# Changing a minibinder against an SRPBCC domain-containing protein

The target is an SRPBCC domain-containing protein from a Deltaproteobacteria bacterium.

Target sequence: MREIHTEIEIAAGKDAVWSVLTDFAAYPDWNPFLHTVAAELHPGAAVAMTIVVGTRTFEGDARMLRVVPEREMRWAGPISRLKGIVFRGEHYFMLEELAPGRVRLLHGEHFGGLSLPLIGGWMGRTLAPAYVAMNVALKRRAETAIAAAR

Starting binder sequence: EEIDDELIEMIKAVIKAFIEDHKDDFKSLSDVKKAFIKRVIKNSKGNPEDLKIFLKLIRKVFRGDPDFFAAALEEDR

This is the structural model for those sequences.
């Protein structure tokens, strides 16, 4: 199984980062990767997404697997078994507190499916940068929100 | 489960990504299809029913929209 794993340090507390991460209604305002997300924040909830990668936009669905406030959000999809035979992923966000007002975001995905041997170039060249782009945008938004709240 | 438009578009995207990565290696859509299928079989493990399903879907998509893939093959030439 192939994985994308990224990390970024954010100069904001875990509460501020979590608030931005879980405010799905605001995603179209800032998120260059997950343009929309609709979900309740509990295990078992359906997740509906619009995903932007390179010049393409995909519709996706998933099932929420874990929600640990201020620490972890994880989902896996697609819900369809047929689509999962082709390409599937377990998407994770984890927050590690480094100090008061500083956290590390771990952002990645574990992949499966019979298409993986065919798309490794695209995954490295086009897909992986989208995770990094989201991290940068999330960092900027969370750090701006802290500055405004002062 | 039903074969819907989203599954078809998903397979099309996979084939197009494969073509883009290997476009200089192929002379025809027939060569693309052969290489695609060969790589899937070579790298598949575990579930032969899933492999059969995937190969059936690939063949259906190749048959259903050959002009789309021919255009993708010519895109950068």
């Amino acid at each position: 199984m192939r994985e994308i794993h990224t990390e970024i340090e954010i100069a904001a507390g875990k509460d501020a980062v979590w608030s931005v991460l879980t405010d799905f209604a605001a995603y179209p305002d800032w998120n260059p990767f997950l343009h929309t997300v609709a979900a309740e924040l509990h295990p078992g909830a359906a997740v509906a997404m619009t995903i932007v990668v390179g010049t393409r936009t995909f519709e996706g669905d998933a099932r929420m697997l874990r929600v640990v406030p201020e620490r972890e959000m994880r989902w896996a999809g697609p819900i369809s078994r047929l689509k999962g035979i082709v390409f599937r992923g377990e998407h994770y966000f984890m927050l590690e507190e480094l100090a008061p007002g500083r956290v590390r975001l771990l952002h990645g995905e574990h992949f499966g499916g019979l298409s993986l041997p065919l798309i490794g170039g695209w995954m490295g060249r086009t897909l992986a940068p989208a995770y990094v782009a989201m991290n940068v945008a999330l960092k900027r938004r969370a750090e701006t929100a802290i500055a405004a709240a002062r | 489960e039903e074969i819907d438009d989203e599954l078809i578009e998903m397979i099309k995207a996979v084939i197009k990504a494969f073509i883009e990565d290997h476009k200089d290696d192929f002379k025809s859509l027939s060569d693309v299809k052969k290489a695609f299928i060969k790589r899937v079989i070579k790298n598949s493990k575990g579930n032969p029913e899933d492999l059969k399903i995937f190969l059936k879907l690939i063949r259906k998509v190749f048959r259903g929209d050959p002009d789309f893939f021919a255009a993708a093959l010519e895109e950068d030439r």

Nothing here has been tested in a lab: every structure and every effect on binding is a model's prediction.

## Glu1→Ile and Leu7→Trp

The first candidate combines Glu1→Ile with Leu7→Trp, and the modelled interaction gets much weaker. At the binder's N-terminus, Glu1 hydrogen bonds to the target's Ser80 and the backbone of Leu82, while isoleucine only rests against Leu82. In helix 1, tryptophan meets the target's Leu82 and Lys83 just as leucine does, and farther off, the binder's Arg39 stops packing against the target's Pro117. Lost hydrogen bonds or an oversized ring could be responsible, but the pair doesn't tell us which.

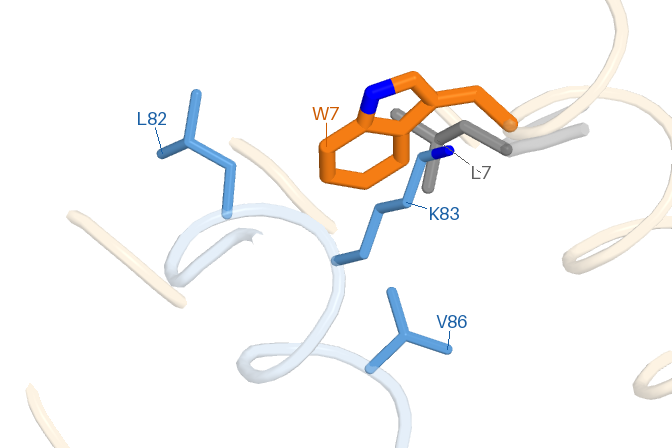
Leu7→Trp beside Leu82, Lys83 and Val86, with the old side chain in gray, the new one in orange and the target's residues in blue. Only one of the repeated predictions is pictured each time, with dashes for its possible hydrogen bonds; the text follows the consensus of the predictions, so the two can differ.

## Glu1→Asp

Glu1→Asp is predicted to be tolerated, leaving the starting design as the running best. The shorter acid gives up the hydrogen bonds and only grazes the target's Leu82. Those bonds therefore seem dispensable, and unlikely to explain the previous result alone.

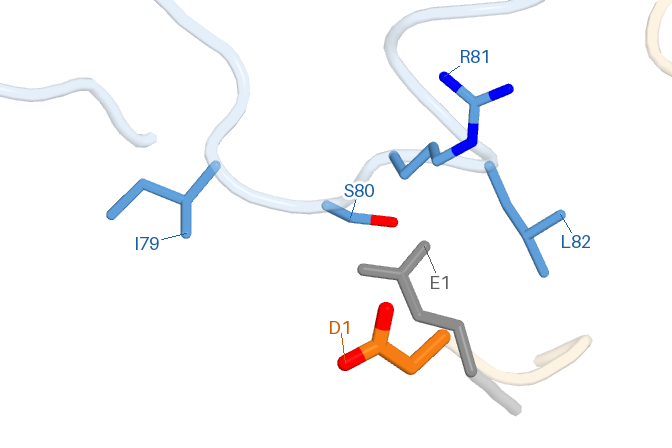
Glu1→Asp with the target's Ile79, Ser80, Arg81 and Leu82.

## Glu6→Leu and Phe54→Pro

Together, Glu6→Leu and Phe54→Pro are predicted to be severely damaging. In the running best, Glu6 forms a salt bridge with the target's Lys83, and Phe54 reaches from helix 3 to the target's Val86, Leu114, Ser115 and Leu118. The model cannot place this candidate reliably, so its contacts are unknown. Proline removes a large hydrophobic ring and tends to disrupt helices, though leucine's inability to form a salt bridge may matter too.

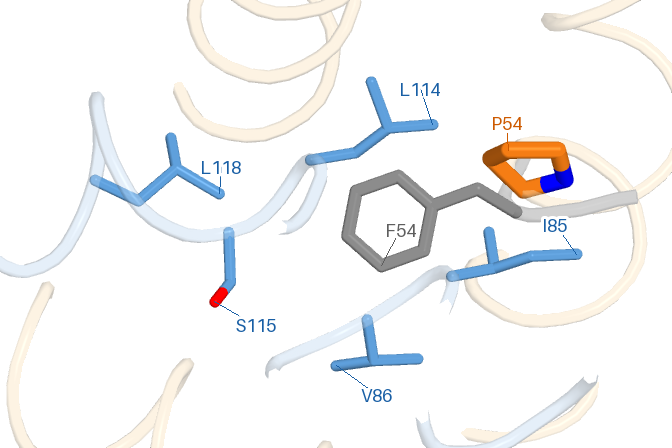
Phe54→Pro laid onto the earlier design's pose, with the target's Ile85, Val86, Leu114, Ser115 and Leu118.

## Ile3→Met and Asp50→Pro

With Ile3→Met and Asp50→Pro, the modelled interaction weakens sharply. Ile3, in the opening loop, hardly reaches the target's Leu82, and methionine finds no lasting contact. Asp50 in helix 3 pairs with the target's Arg81 and leans on Ile85, whereas proline loses the salt bridge and merely brushes Ile85 and Leu114. The binder's Arg39 again stops packing against Pro117. Proline is the likelier cause, although neither change is tested alone.

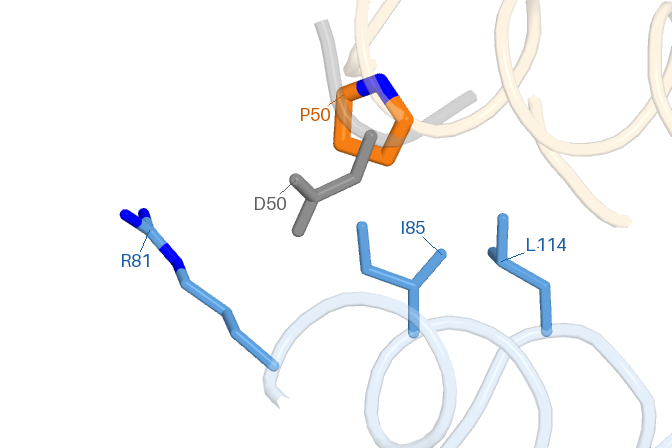
Asp50→Pro near the target's Arg81, Ile85 and Leu114.

## Ala13→Gln

Ala13→Gln leaves the modelled interaction about level. Alanine in helix 1 is almost out of reach of the target's strand residues Arg56 and Phe58. Glutamine lies against both and hydrogen bonds to Arg56. Perhaps the cost of immobilizing a flexible polar side chain offsets these gains, and the change is not kept.

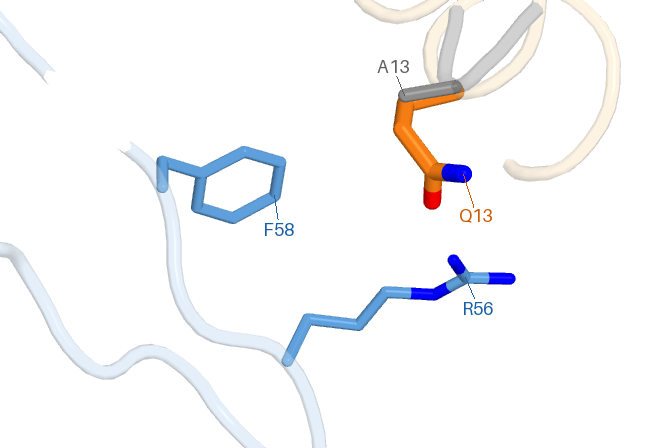
Ala13→Gln facing the target's Arg56 and Phe58.

## Glu1→Gly and Asp21→Ser

The modelled interaction gets weaker when Glu1→Gly is paired with Asp21→Ser. Glycine has no stable hold on the target. In helix 1, serine keeps Asp21's hydrogen bond to the backbone of the target's Trp122 but loses the salt bridge to Arg125. A new contact between the binder's Ile53 and the target's Leu82 doesn't compensate. Since position 1 has already shed contacts without penalty, losing Arg125 is a plausible, unconfirmed explanation.

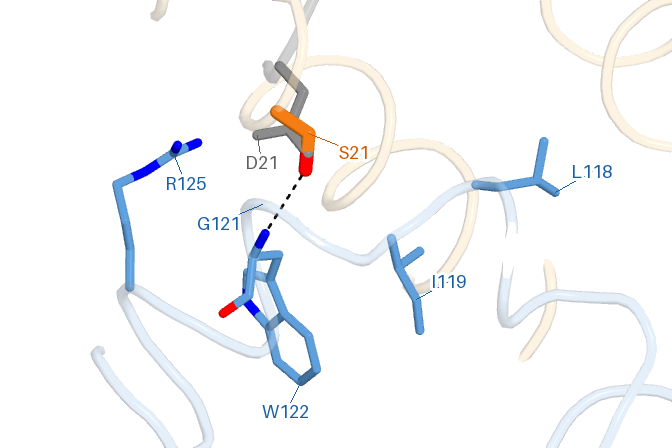
Asp21→Ser with the target's Leu118, Ile119, Gly121, Trp122 and Arg125.

## Phe54→Tyr

For Phe54→Tyr, the prediction is essentially unchanged. Tyrosine stays against the target's Val86 and Leu114, trades Leu118 for Ile85, and hydrogen bonds to Ser115. Either aromatic ring appears to suit this largely hydrophobic patch, and the running best retains phenylalanine.

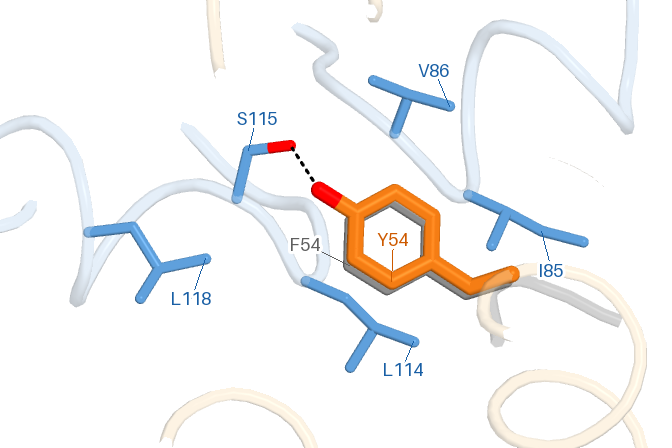
Phe54→Tyr among the target's Ile85, Val86, Leu114, Ser115 and Leu118.

## Ala17→Ile

Ala17→Ile is predicted to be advantageous, and this candidate becomes the running best. From helix 1, alanine reaches only the target's Trp122. Isoleucine keeps that contact and extends to Ile119 and Arg56. Its larger, branched side chain probably fills space that alanine leaves open, burying more nonpolar surface.

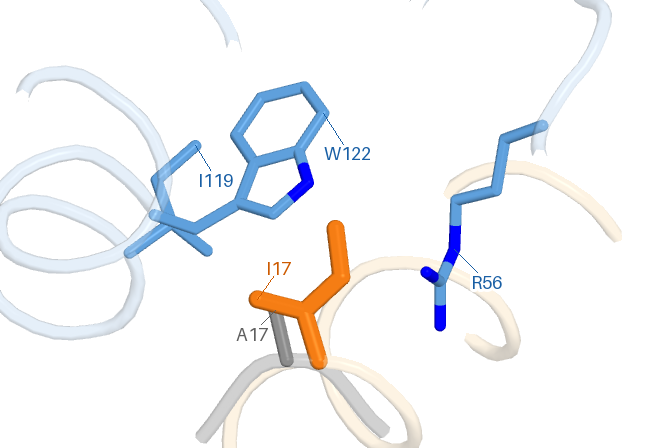
Ala17→Ile against the target's Arg56, Ile119 and Trp122.

## Ala72→Asp

Added to the Ile17 design, Ala72→Asp makes no appreciable difference to the modelled interaction. Neither residue engages the target from this spot in helix 4, so the new charge has no partner there. Alanine stays.

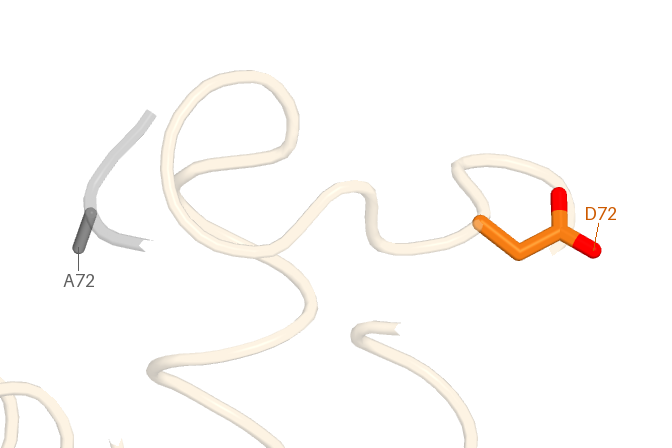
Ala72→Asp with the old binder laid onto the new pose and no target residue close enough to draw.

## Ile37→Lys

Ile37→Lys is predicted to be tolerated. Swapping a hydrophobic residue for a charged one is chemically drastic, but neither makes a persistent target contact from this position in helix 2. The running best is unchanged.

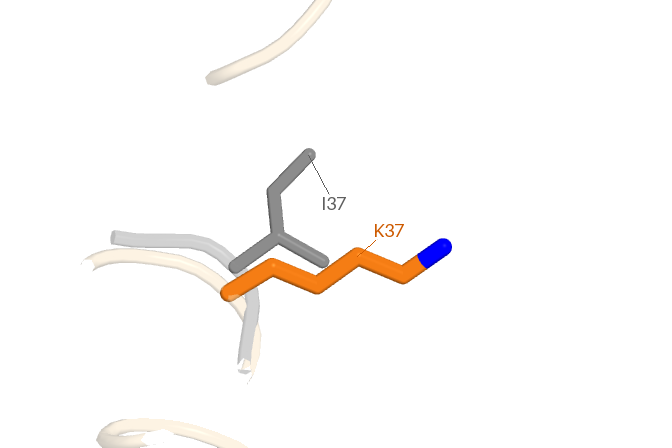
Ile37→Lys, with no target residue near enough to show.

## Ile17→Met and Phe54→Asn

Combining Ile17→Met with Phe54→Asn makes the modelled interaction far weaker. No trustworthy pose emerges, so we cannot say what replaces Ile17's packing with the target's Arg56, Ile119 and Trp122, or Phe54's with Val86, Leu114, Ser115 and Leu118. Small, polar asparagine seems a poor match for that second patch. Both candidates lacking an aromatic ring at 54 fare badly, but each carries another change.

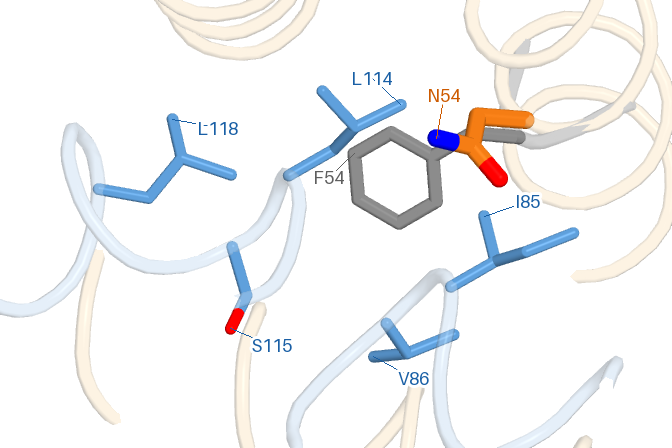
Phe54→Asn laid onto the earlier design's pose, with the target's Ile85, Val86, Leu114, Ser115 and Leu118.

## Ile3→Phe and Glu20→Gln

Ile3→Phe and Glu20→Gln together are predicted to be neutral, and neither is kept. Phenylalanine loses Ile3's faint contact with the target's Leu82. In helix 1, glutamine replaces Glu20's salt bridge to the target's Arg56 with a hydrogen bond, suggesting that a polar partner is enough. The binder's Glu1 also lets go of the target's Arg81 and the Leu82 backbone.

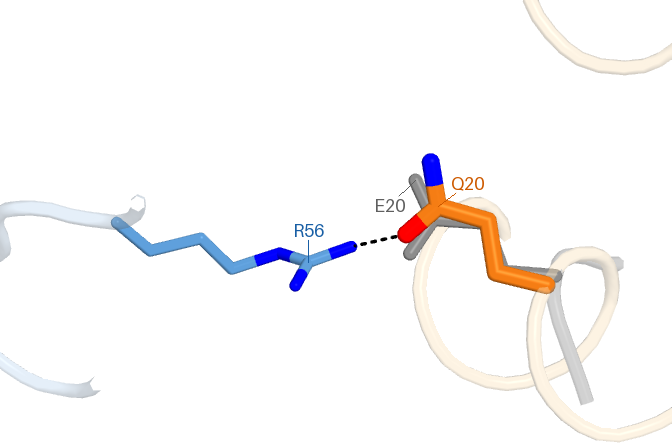
Glu20→Gln beside the target's Arg56.

## Asp21→Asn

The modelled interaction holds steady with Asp21→Asn. Asparagine has no charge but still hydrogen bonds to the target's Arg125, which serine did not. Reaching that arginine may matter more than carrying a negative charge. The binder's Glu1 again loses some contacts, and the change is set aside.

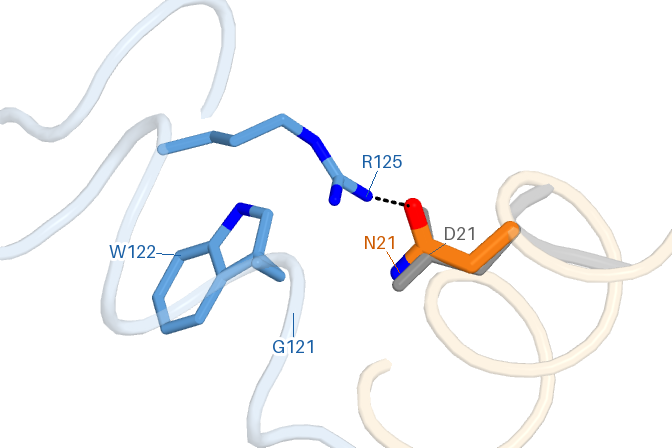
Asp21→Asn with the target's Gly121, Trp122 and Arg125.

## Asp21→Glu

Asp21→Glu is predicted to be tolerated, without improving on the running best. The longer acid preserves the salt bridge to the target's Arg125 and adds packing against Trp122, while the binder's Glu1 loosens as before. All the residues tolerated at 21 so far keep a link to Arg125.

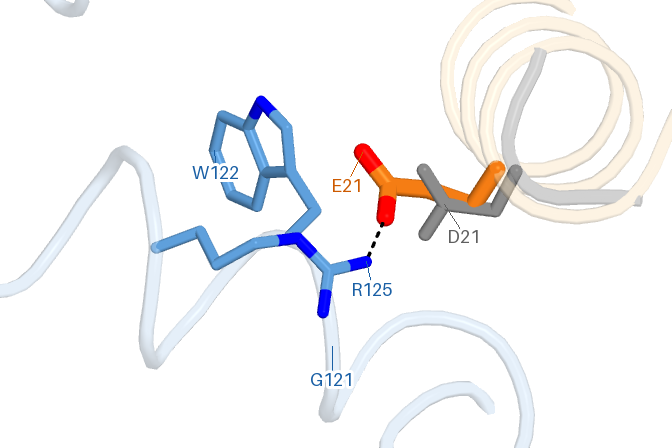
Asp21→Glu with the target's Gly121, Trp122 and Arg125.

## Ile3→Phe

On its own, Ile3→Phe leaves the prediction about where it was, and is not adopted. The ring finds no regular partner on the target, and the binder's Glu1 again releases the target's Arg81 and the Leu82 backbone. The opening loop appears to contribute little.

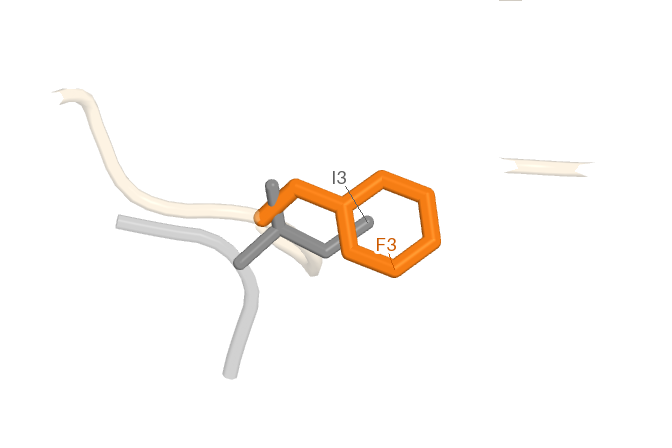
Ile3→Phe, with no target residue close enough to appear.

## Glu2→Asp and Lys16→Gln

Making both Glu2→Asp and Lys16→Gln has no clear effect on the modelled interaction. Position 2 loses a marginal contact with the target's Leu82, and the binder's Glu1 slips once more. Glutamine removes a positive charge from helix 1 near the target's Arg56, but like lysine it scarcely meets that residue, so there may be little repulsion to relieve. Neither change carries forward.

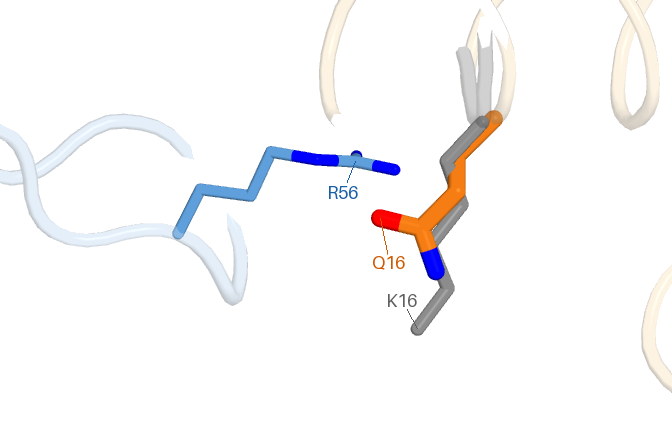
Lys16→Gln near the target's Arg56.

## Asn43→Thr and Leu51→Ser

With Asn43→Thr and Leu51→Ser, the modelled interaction gets stronger, and both enter the running best. In helix 2, threonine retains Asn43's packing against the target's Pro117, adds packing against Leu114, and hydrogen bonds to the Leu114 backbone. In helix 3, serine largely gives up Leu51's contact with that same Leu114.

Elsewhere, the binder's Asp21 settles against the target's Gly121 and Trp122, Ile53 gains Leu82, and Phe54 loses Ser115. Threonine offers both a hydroxyl and a methyl group to the target's loop, and the smaller serine may give it room, but the credit belongs to the pair.

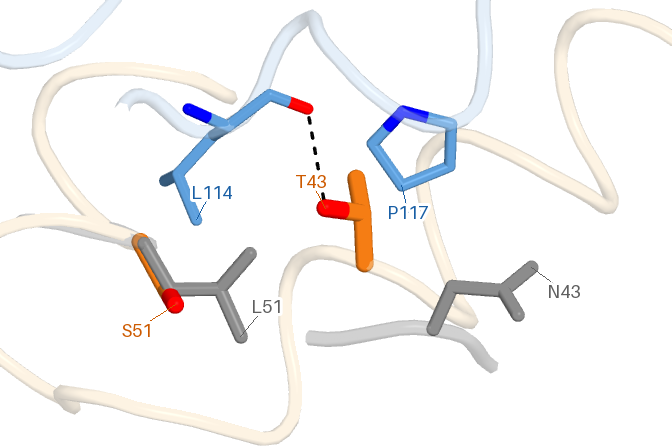
Asn43→Thr and Leu51→Ser around the target's Leu114 and Pro117.

## Lys16→Pro and Phe36→Ala

Lys16→Pro with Phe36→Ala is predicted to be highly damaging. Proline stays as distant from the target's Arg56 as lysine, but sits within helix 1, which it could distort. In helix 2, alanine still meets the target's Leu118, with far less surface than phenylalanine. The binder's Thr43 loses its hydrogen bond to Leu114, and added packing by Glu6 on the target's Lys83 and Phe54 on Ser115 doesn't rescue the candidate. Either change could be responsible.

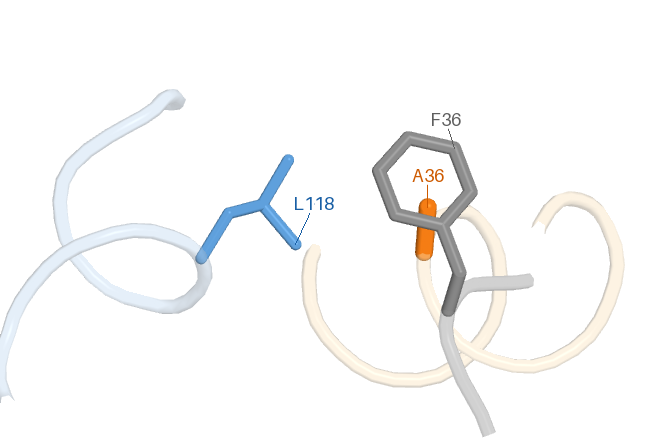
Phe36→Ala beside the target's Leu118.

## Asp76→Phe

Asp76→Phe neither strengthens nor weakens the modelled interaction noticeably. Aspartate in helix 4 has no consistent target contact, and phenylalanine only skims the target's Arg56, probably too lightly to help. The change is not kept.

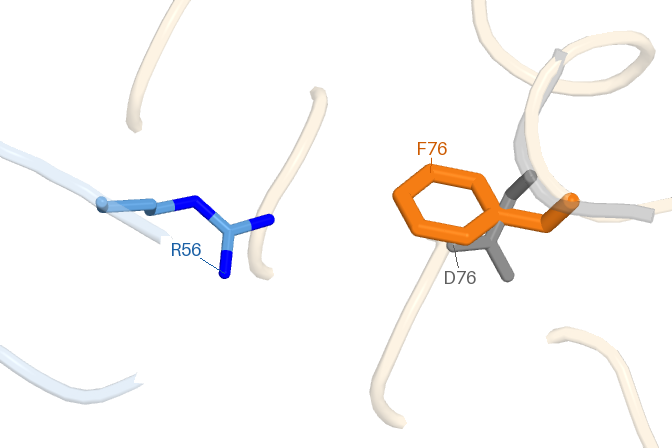
Asp76→Phe near the target's Arg56.

## What this target wants from a binder

The best design overall carries Ala17→Ile, Asn43→Thr and Leu51→Ser. Its modelled interaction is much stronger than the starting design's, and its interface is predicted with confidence.

Final binder sequence: EEIDDELIEMIKAVIKIFIEDHKDDFKSLSDVKKAFIKRVIKTSKGNPEDSKIFLKLIRKVFRGDPDFFAAALEEDR

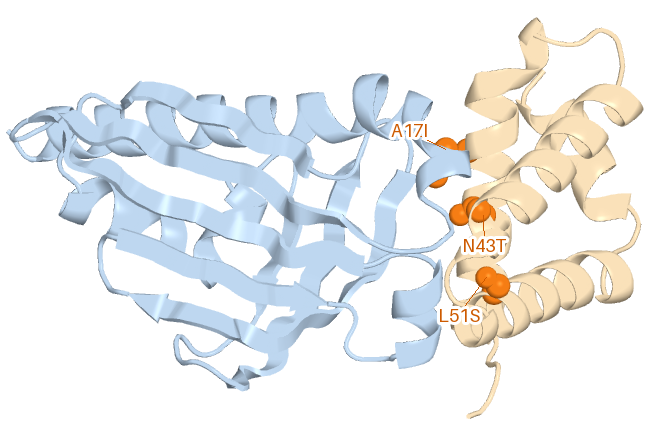
The final complex, with the target in pale blue, the binder in pale orange and the side chains that differ from the start as orange spheres.

The predictions favor a hydrophobic center. The binder's Val14, Phe18, Phe36, Val40 and Phe54 gather around the target's Leu118, while Leu7, Met10, Ile11 and Ile53 cover the target's helix bearing Leu82, Ile85 and Val86. Several of these are never varied, so their importance is inferred from the structure. Position 54 accepts phenylalanine or tyrosine. Position 17 does better with isoleucine than alanine, reaching the target's Ile119 as well as Trp122. Threonine at 43 with serine at 51 is favored beside the target's Leu114.

Around that center, the predictions favor polar partners for the target's positive charges: Glu6 for Lys83, glutamate or glutamine at 20 for Arg56, and aspartate, glutamate or asparagine at 21 for Arg125. The changes tried at binder positions 13, 37, 72 and 76 bring no predicted gain, nor do those in the opening loop.

The features to avoid all come from paired changes, so they are less certain. The predictions disfavor candidates that put proline in a contacting helix, remove the aromatic ring at 36 or 54, place tryptophan at 7, or leave position 21 too short to reach the target's Arg125.